# Mutating a nanobody against ribosomal protein L17

Target, 50S ribosomal protein L17 from Microascaceae: MAGGLVKYRHLSRKSSARKALLRSQVTALVMHEHIQTTYAKAKESQRLAEKLITLAKRNTVTSRKQVQGMLYTPHALLPRVFGELANRYKDRAGGYTRVTRTEPANIYDQAEYAILEFVDGPRDSRFMMTAMAVARDRARGVESTDITKKNVEKVTRLRGTEEFEKMVNRLKRRWGSALAENWEADPPHIAAKK

Starting nanobody: QVQLQESGGGLVQPGGSLRLSCAASGSTDDIIQMGWYRQDPGKGRELVALIRPFLPPHYAGSVKGRFTISRDNAKNTVYLEMSSLKPEDTAVYYCNAVELLFASFRESFWGQGTQVTVSS

Predicted complex (target, then binder):
């Protein structure tokens, strides 16, 4: 137990640095709806982000104090947490976030990296893929399939058609713009290859 | 949607130092990575350094220990501090930003480049 004093000081310093890192990652997640980090750090932050949403849904004096302690810029972010985010998940019992591993296979070792994101957010995969399908159909001058139209109804039910149409127009502009011309999502020398 | 403006290039003697800057403007909230690349005429762009918010910086072996990448989040600006410059560091240096669209789908943006020349 005496050796525990040195251990406790070391663990205390690591615990404080770990807390600061996790707080900064949760803050960035609330601000941007997604972050990239290592898989391990993403899973740690995921637990805290799930707790943050649960507290936001309770919306008590105690839960507000707890959320304030989880964020670096609480005054700027509390209205978003207790408003938009809490409302987004009011009918969901859990699973407010998703961790997706980044595929390795470039000159940089990215095998341990991951994206942590809030589900059903502005950049949710179903929302974005549906918006991309519509953007492609409109750029080609063809009518969307019945499956695509059904997906549009699903993704616009909660978020409305205005937000969806704005994203469709953004994607259509990118596919036709010189800035998107001939460029991949990653720079060519870091694209996934095997 | 993202625009990048490089500055800080120029002519410098071997062993000298330069600081490159890359200011990002537009819709920058979804940028997950920024970096510097360089290009000799007739060759492809080669990576120099990368910075990501929650990961350590990455450097090409040829510049490790001599170059330092850093970020000023308030200004949305990334810097490359280059020291102990050698003639082989002569190139056009390009700033790159990677925007996450969704899941693993990403989009790259490039600046116009800034010339760095190391010679007597």
């Amino acid at each position: 137990m005496a050796g525990g004093l040195v251990k406790y000081r070391h663990l205390s310093r690591k615990s404080s640095a770990r807390k600061a890192l996790l707080r900064s990652q949760v803050t960035a997640l609330v601000m941007h709806e997604h972050i990239q980090t290592t898989y391990a750090k993403a899973k740690e932050s995921q637990r805290l982000a799930e707790k943050l949403i649960t507290l936001a849904k309770r919306n008590t004096v105690t839960s507000r104090k707890q959320v304030q302690g989880m964020l670096y810029t609480p005054h700027a972010l509390l209205p978003r947490v207790f408003g938009e985010l809490a409302n987004r998940y009011k009918d969901r019992a859990g699973g407010y976030t998703r961790v997706t591993r980044t595929e390795p296979a470039n000159i940089y070792d990215q095998a341990e990296y991951a994206i942590l994101e809030f589900v059903d957010g502005p950049r949710d995969s179903r929302f974005m893929m549906t918006a991309m399908a519509v953007a492609r159909d409109r750029a080609r001058g063809v009518e969307s399939t019945d499956i695509t139209k059904k997906n549009v109804e699903k993704v616009t039910r909660l978020r409305g058609t205005e937000e969806f149409e704005k994203m469709v127009n953004r994607l259509k502009r990118r596919w036709g713009s010189a800035l998107a011309e001939n460029w991949e999502a990653d720079p060519p020398h870091i694209a996934a290859k095997k | 949607q993202v625009q990048l403006q490089e500055s800080g290039g120029g002519l410098v003697q071997p062993g000298g130092s330069l600081r490159l800057s890359c200011a990002a403007s537009g819709s920058t909230d979804d940028i997950i990575q920024m970096g510097w690349y360089r290009q000799d005429p007739g060759k492809g762009r080669e990576l120099v350094a990368l910075i990501r918010p929650f990961l350590p910086p990455h450097y090409a072996g040829s510049v490790k220990g001599r170059f330092t990448i850093s970020r000023d989040n308030a200004k949305n600006t990334v810097y490359l501090e280059m020291s102990s410059l050698k003639p082989e560091d002569t190139a056009v240096y390009y700033c790159n930003a990677v925007e996450l669209l969704f899941a693993s789908f990403r989009e790259s943006f490039w600046g116009q480049g800034t010339q760095v020349t190391v010679s007597s």

The site spanned a sheet and its neighboring helices. The nanobody's CDR1 lay by target H32 and H34, CDR2 reached from the target's S24–A28 helical stretch to its Y108 loop, and CDR3 covered target M128, M129 and M132 and nearby arginines.

Both chains are numbered sequentially, without an antibody scheme, and residues are the nanobody's unless labeled as the target's. All structures and binding effects here were computed, not measured in a lab.

## 1. F54→N

Predicted affinity fell with F54→N. This CDR2 phenylalanine had rested against target S24, Q25, A28 and I35, whereas the asparagine candidate could not be placed reliably. A small polar amide probably could not replace the ring's broad nonpolar surface.

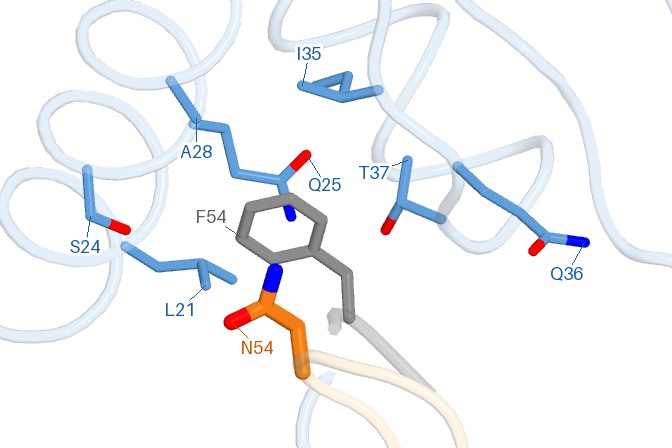
F54→N near target S24, Q25, A28 and I35, with the old side chain gray, the new one orange and target residues blue. These views use one predicted model apiece and draw its polar contacts as dashes; only those that persist from model to model count as bonds in the text.

## 2. L55→D, L101→I and S108→R

Together, L55→D, L101→I and S108→R raised predicted affinity, and all three entered the working design.

In CDR2, D55 kept leucine's contacts with target T37 and Y113, adding a hydrogen bond to that threonine and a salt bridge to target K41. Neighboring F54 gained a backbone hydrogen bond to the same lysine and contact with target L21. In CDR3, I101 retained the backbone hydrogen bond to target R123 and reached target W175. S108 had only grazed target residues 184–187, and R108 found no lasting partner. The gains at 55 and 101 were plausible contributors, but this candidate could not separate them.

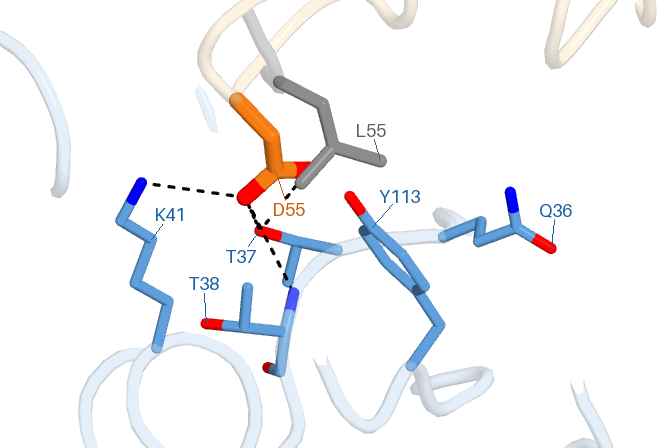
L55→D beside target T37, K41 and Y113.

## 3. I101→T

I101→T made the nanobody far less likely to bind, by the model. Isoleucine had touched target W175 and bonded through its backbone to target R123; with threonine, no dependable pose emerged. Both side chains are beta-branched, which suggested that nonpolar bulk mattered here.

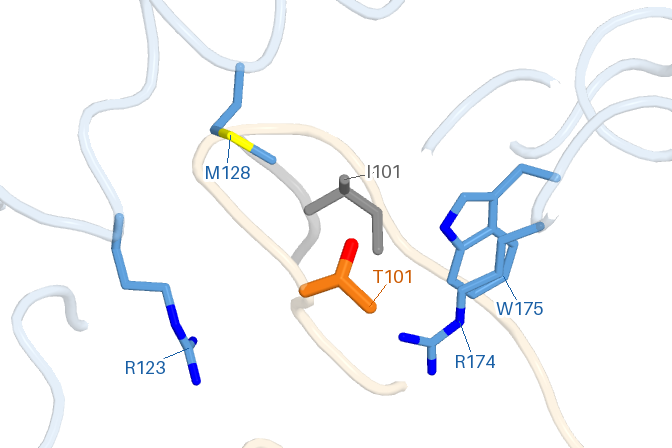
I101→T near target R123, M128 and W175.

## 4. H58→N

H58→N was expected to help and was carried forward. The CDR2 histidine had contacted target Y108 and D109, while asparagine touched only the aspartate. A compact amide may have suited this loop better, though the contacts alone did not explain the gain.

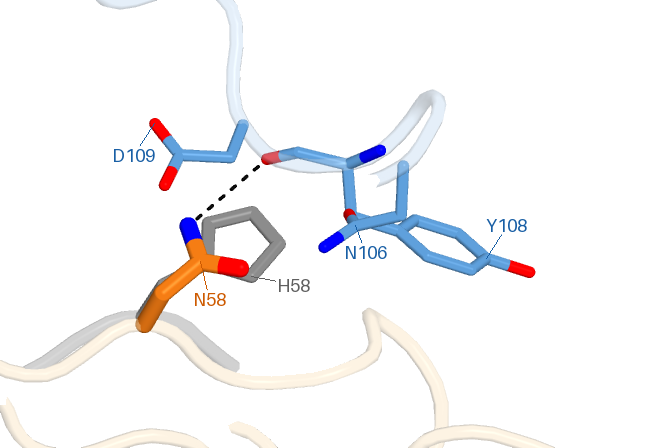
H58→N beside target N106, Y108 and D109.

## 5. D55→I

With D55→I, predicted affinity dropped, so aspartate stayed. Isoleucine still lay against target T37 and Y113, but lacked the hydrogen bond to the former and the salt bridge to target K41. F54 also lost its backbone bond to that lysine. New CDR3 contacts with target T100 and T102 apparently did not compensate, supporting a role for aspartate's polar interactions.

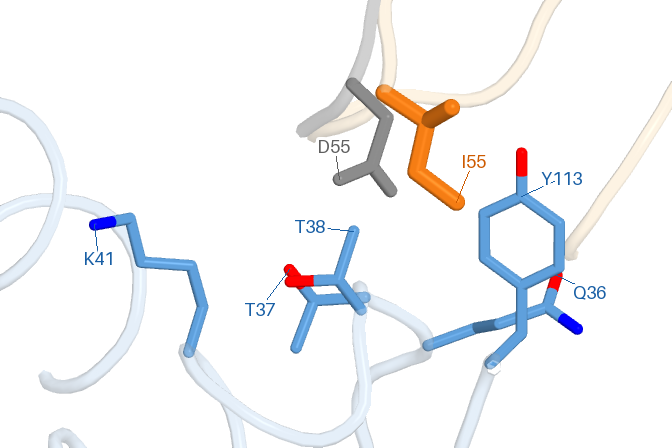
D55→I beside target T37, K41 and Y113.

## 6. D30→E, E99→D and L100→E

The combination of D30→E, E99→D and L100→E was expected to hurt badly, and it gave no trustworthy pose. In the working design, D30 bonded to target H34 and R123, E99 paired with target R174, and L100 sat against target H34 and I115. Altered acid lengths could have strained the salt bridges, and a charge at 100 could have been costly to bury, but no single cause was isolated.

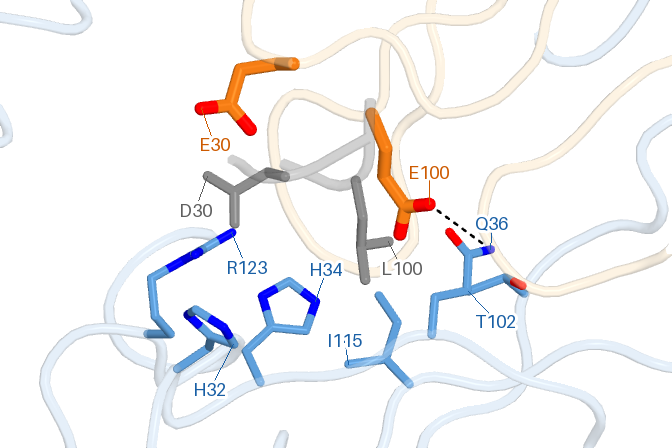
L100→E and D30→E near target H34, I115 and R123.

## 7. L100→F

L100→F left predicted affinity essentially unchanged, and leucine was retained. Phenylalanine covered the same target residues, H34 and I115, and added a backbone hydrogen bond to target R123, while other contacts came and went. The position seemed to tolerate a larger hydrophobe without rewarding it.

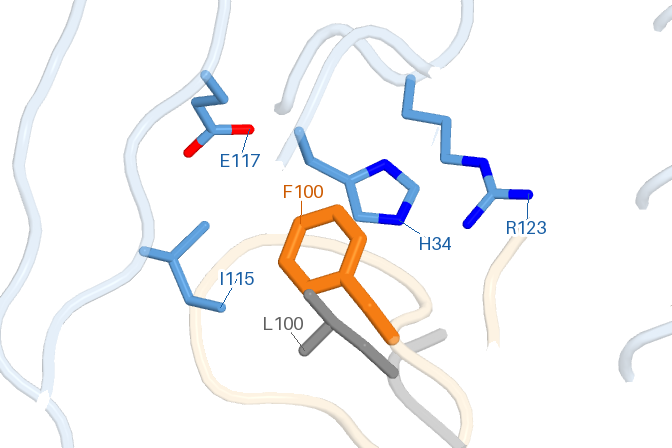
L100→F beside target H34, I115 and R123.

## 8. E99→F

Predicted affinity fell sharply on making E99→F. The ring settled against target R174 and W175, but glutamate's salt bridge to that arginine disappeared, as did the one from E107. F105 also lost contact with target W175. Extra packing was apparently a poor trade for charge pairing.

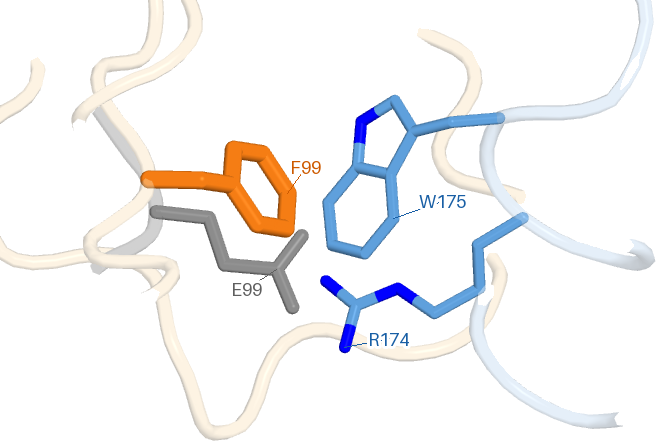
E99→F beside target R174 and W175.

## 9. F54→W, D55→R and F102→M

By the model, a candidate carrying F54→W, D55→R and F102→M was much less likely to bind, and its placement was uncertain. Tryptophan may have crowded the site F54 occupied, arginine may have repelled target K41, and methionine may have covered target M128, M129 and M132 less well than a rigid ring. Their separate effects remained unknown.

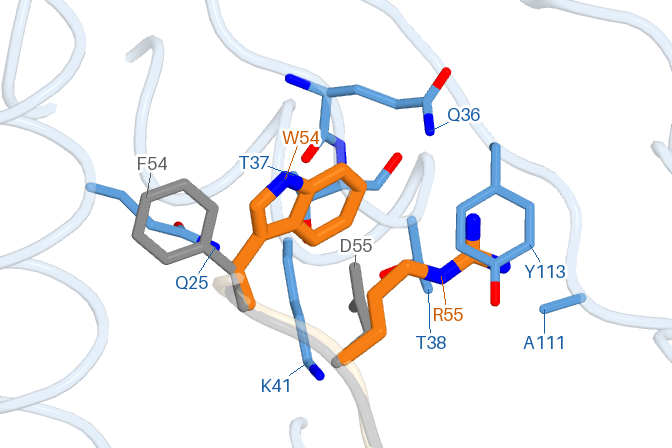
F54→W and D55→R, overlaid on the earlier design's pose, near target Q25, T37, K41 and Y113.

## 10. E107→L

E107→L lowered predicted affinity. Leucine preserved this CDR3 position's contact with target W175 but gave up the salt bridge to target R174. The pose shifted, and A103 and F105 lost contact with target I115 and W175, respectively. As at 99, an acid seemed the better partner for the arginine.

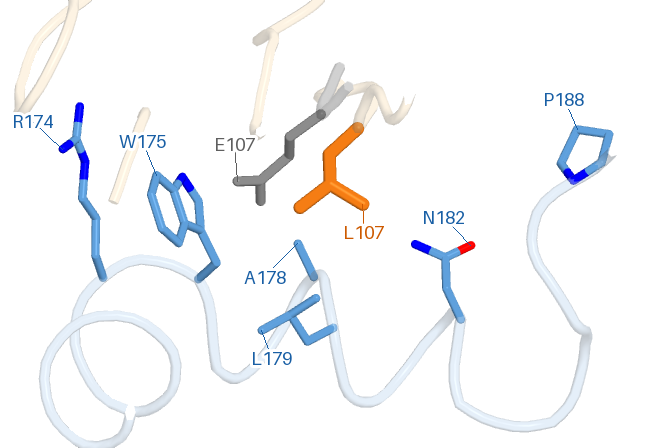
E107→L near target R174, W175 and A178.

## 11. R52→H

Predicted affinity rose with R52→H, which joined the working design. The CDR2 arginine had formed a salt bridge with target D109 and a hydrogen bond to target Y113; histidine merely brushed the tyrosine. Those local losses did not explain the result. Elsewhere, F102 gained contact with target S125 and A103 with target T100, so the shorter residue may have let CDR3 seat better.

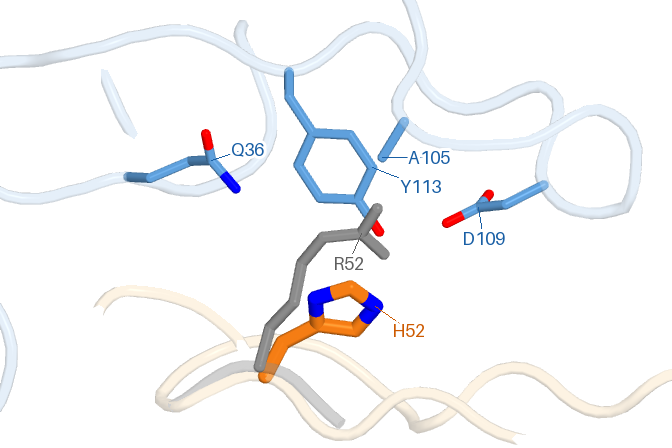
R52→H near target D109 and Y113.

## 12. F105→Y

The model made binding less likely with F105→Y. This CDR3 phenylalanine had nestled among target M132, W175 and P188, whereas tyrosine held no consistent contact. Other interactions went too, including A103's backbone hydrogen bond to target S125. The added hydroxyl was probably ill suited to the nonpolar patch.

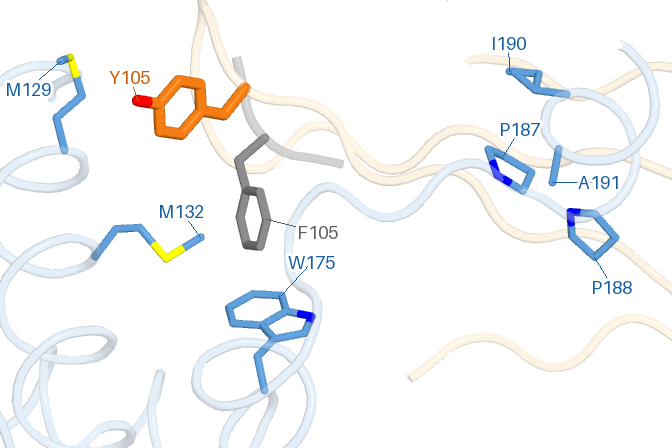
F105→Y near target M132, W175 and P188.

## 13. R106→K

R106→K was expected to hurt. Lysine kept this CDR3 position's charge and its hydrogen bond to target Q36, yet N58 lost contact with target D109 and A103 lost its backbone bond to target S125. Arginine's reach or shape may have supported the wider pose, though the direct contact offered no explanation.

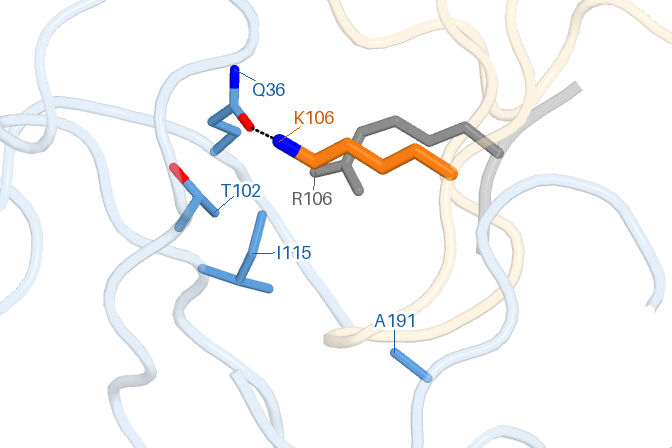
R106→K near target Q36, T102 and I115.

## 14. R106→E

A large fall in predicted affinity followed R106→E. Glutamate only skimmed target Q36, losing the hydrogen bond. F102 parted from target M132, and A103's backbone bond was again absent. Alongside the lysine result, this suggested that a positive hydrogen-bond donor was useful here, preferably arginine.

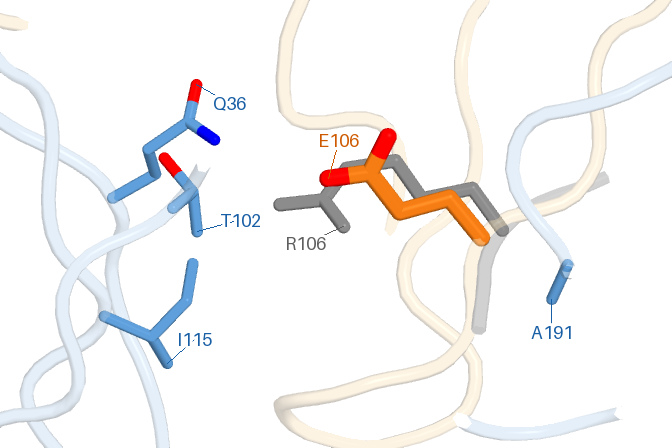
R106→E near target Q36, T102 and I115.

## 15. D30→Y

D30→Y reduced predicted affinity. The CDR1 aspartate had made a hydrogen bond to target H34 and a salt bridge to target R123; tyrosine simply leaned on both. A103's backbone bond to target S125 was also lost. Ring packing apparently could not replace the polar pairing.

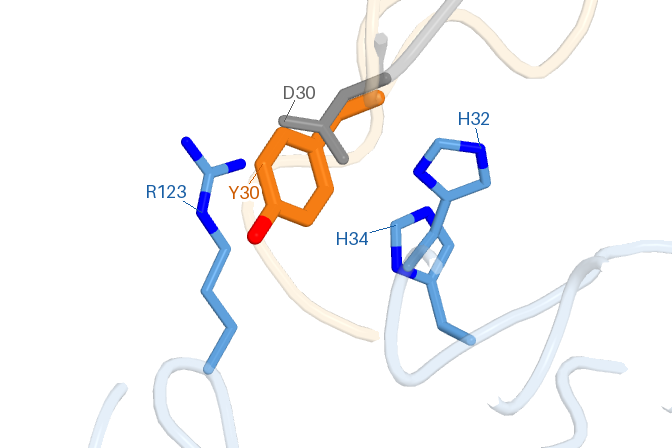
D30→Y beside target H32, H34 and R123.

## The final design and what the target favors

The best design was candidate 11, carrying R52→H, L55→D, H58→N, L101→I and S108→R. By the model, it was far more likely to bind than the start, with a confidently placed interface in which N58 also hydrogen-bonded to target D109.

Final nanobody: QVQLQESGGGLVQPGGSLRLSCAASGSTDDIIQMGWYRQDPGKGRELVALIHPFDPPNYAGSVKGRFTISRDNAKNTVYLEMSSLKPEDTAVYYCNAVELIFASFRERFWGQGTQVTVSS

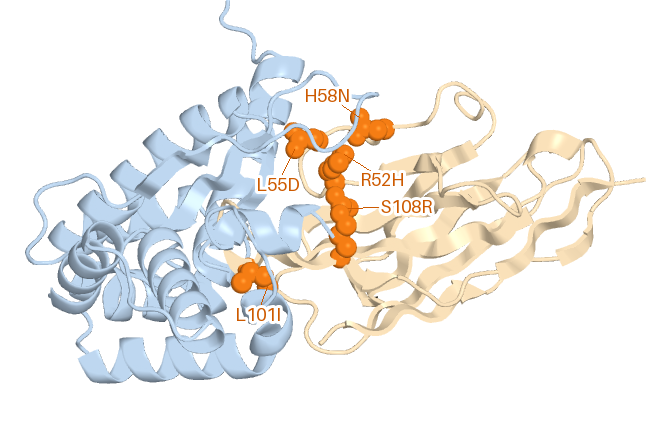
The final complex, with the target pale blue, the nanobody pale orange and side chains that differ from the start as orange spheres.

The predictions favor nonpolar anchors: F54 against target L21, A28 and I35, I101 on target W175, F102 over the target's methionines, and F105 among target M132, W175 and P188. Position 100 accepts leucine or phenylalanine.

Around these, they favor acids facing the target's basic residues: D30 for target R123, D55 for target K41, and E99 and E107 for target R174. Arginine is preferred at 106, facing target Q36, while the smaller H52 and N58 suit CDR2.

By the model, the changes to avoid are making the anchors polar, trading those acids for hydrophobes, and reversing the charge at 106. Even conservative swaps at 105 and 106 are expected to hurt, so each mutation is best judged across the whole interface.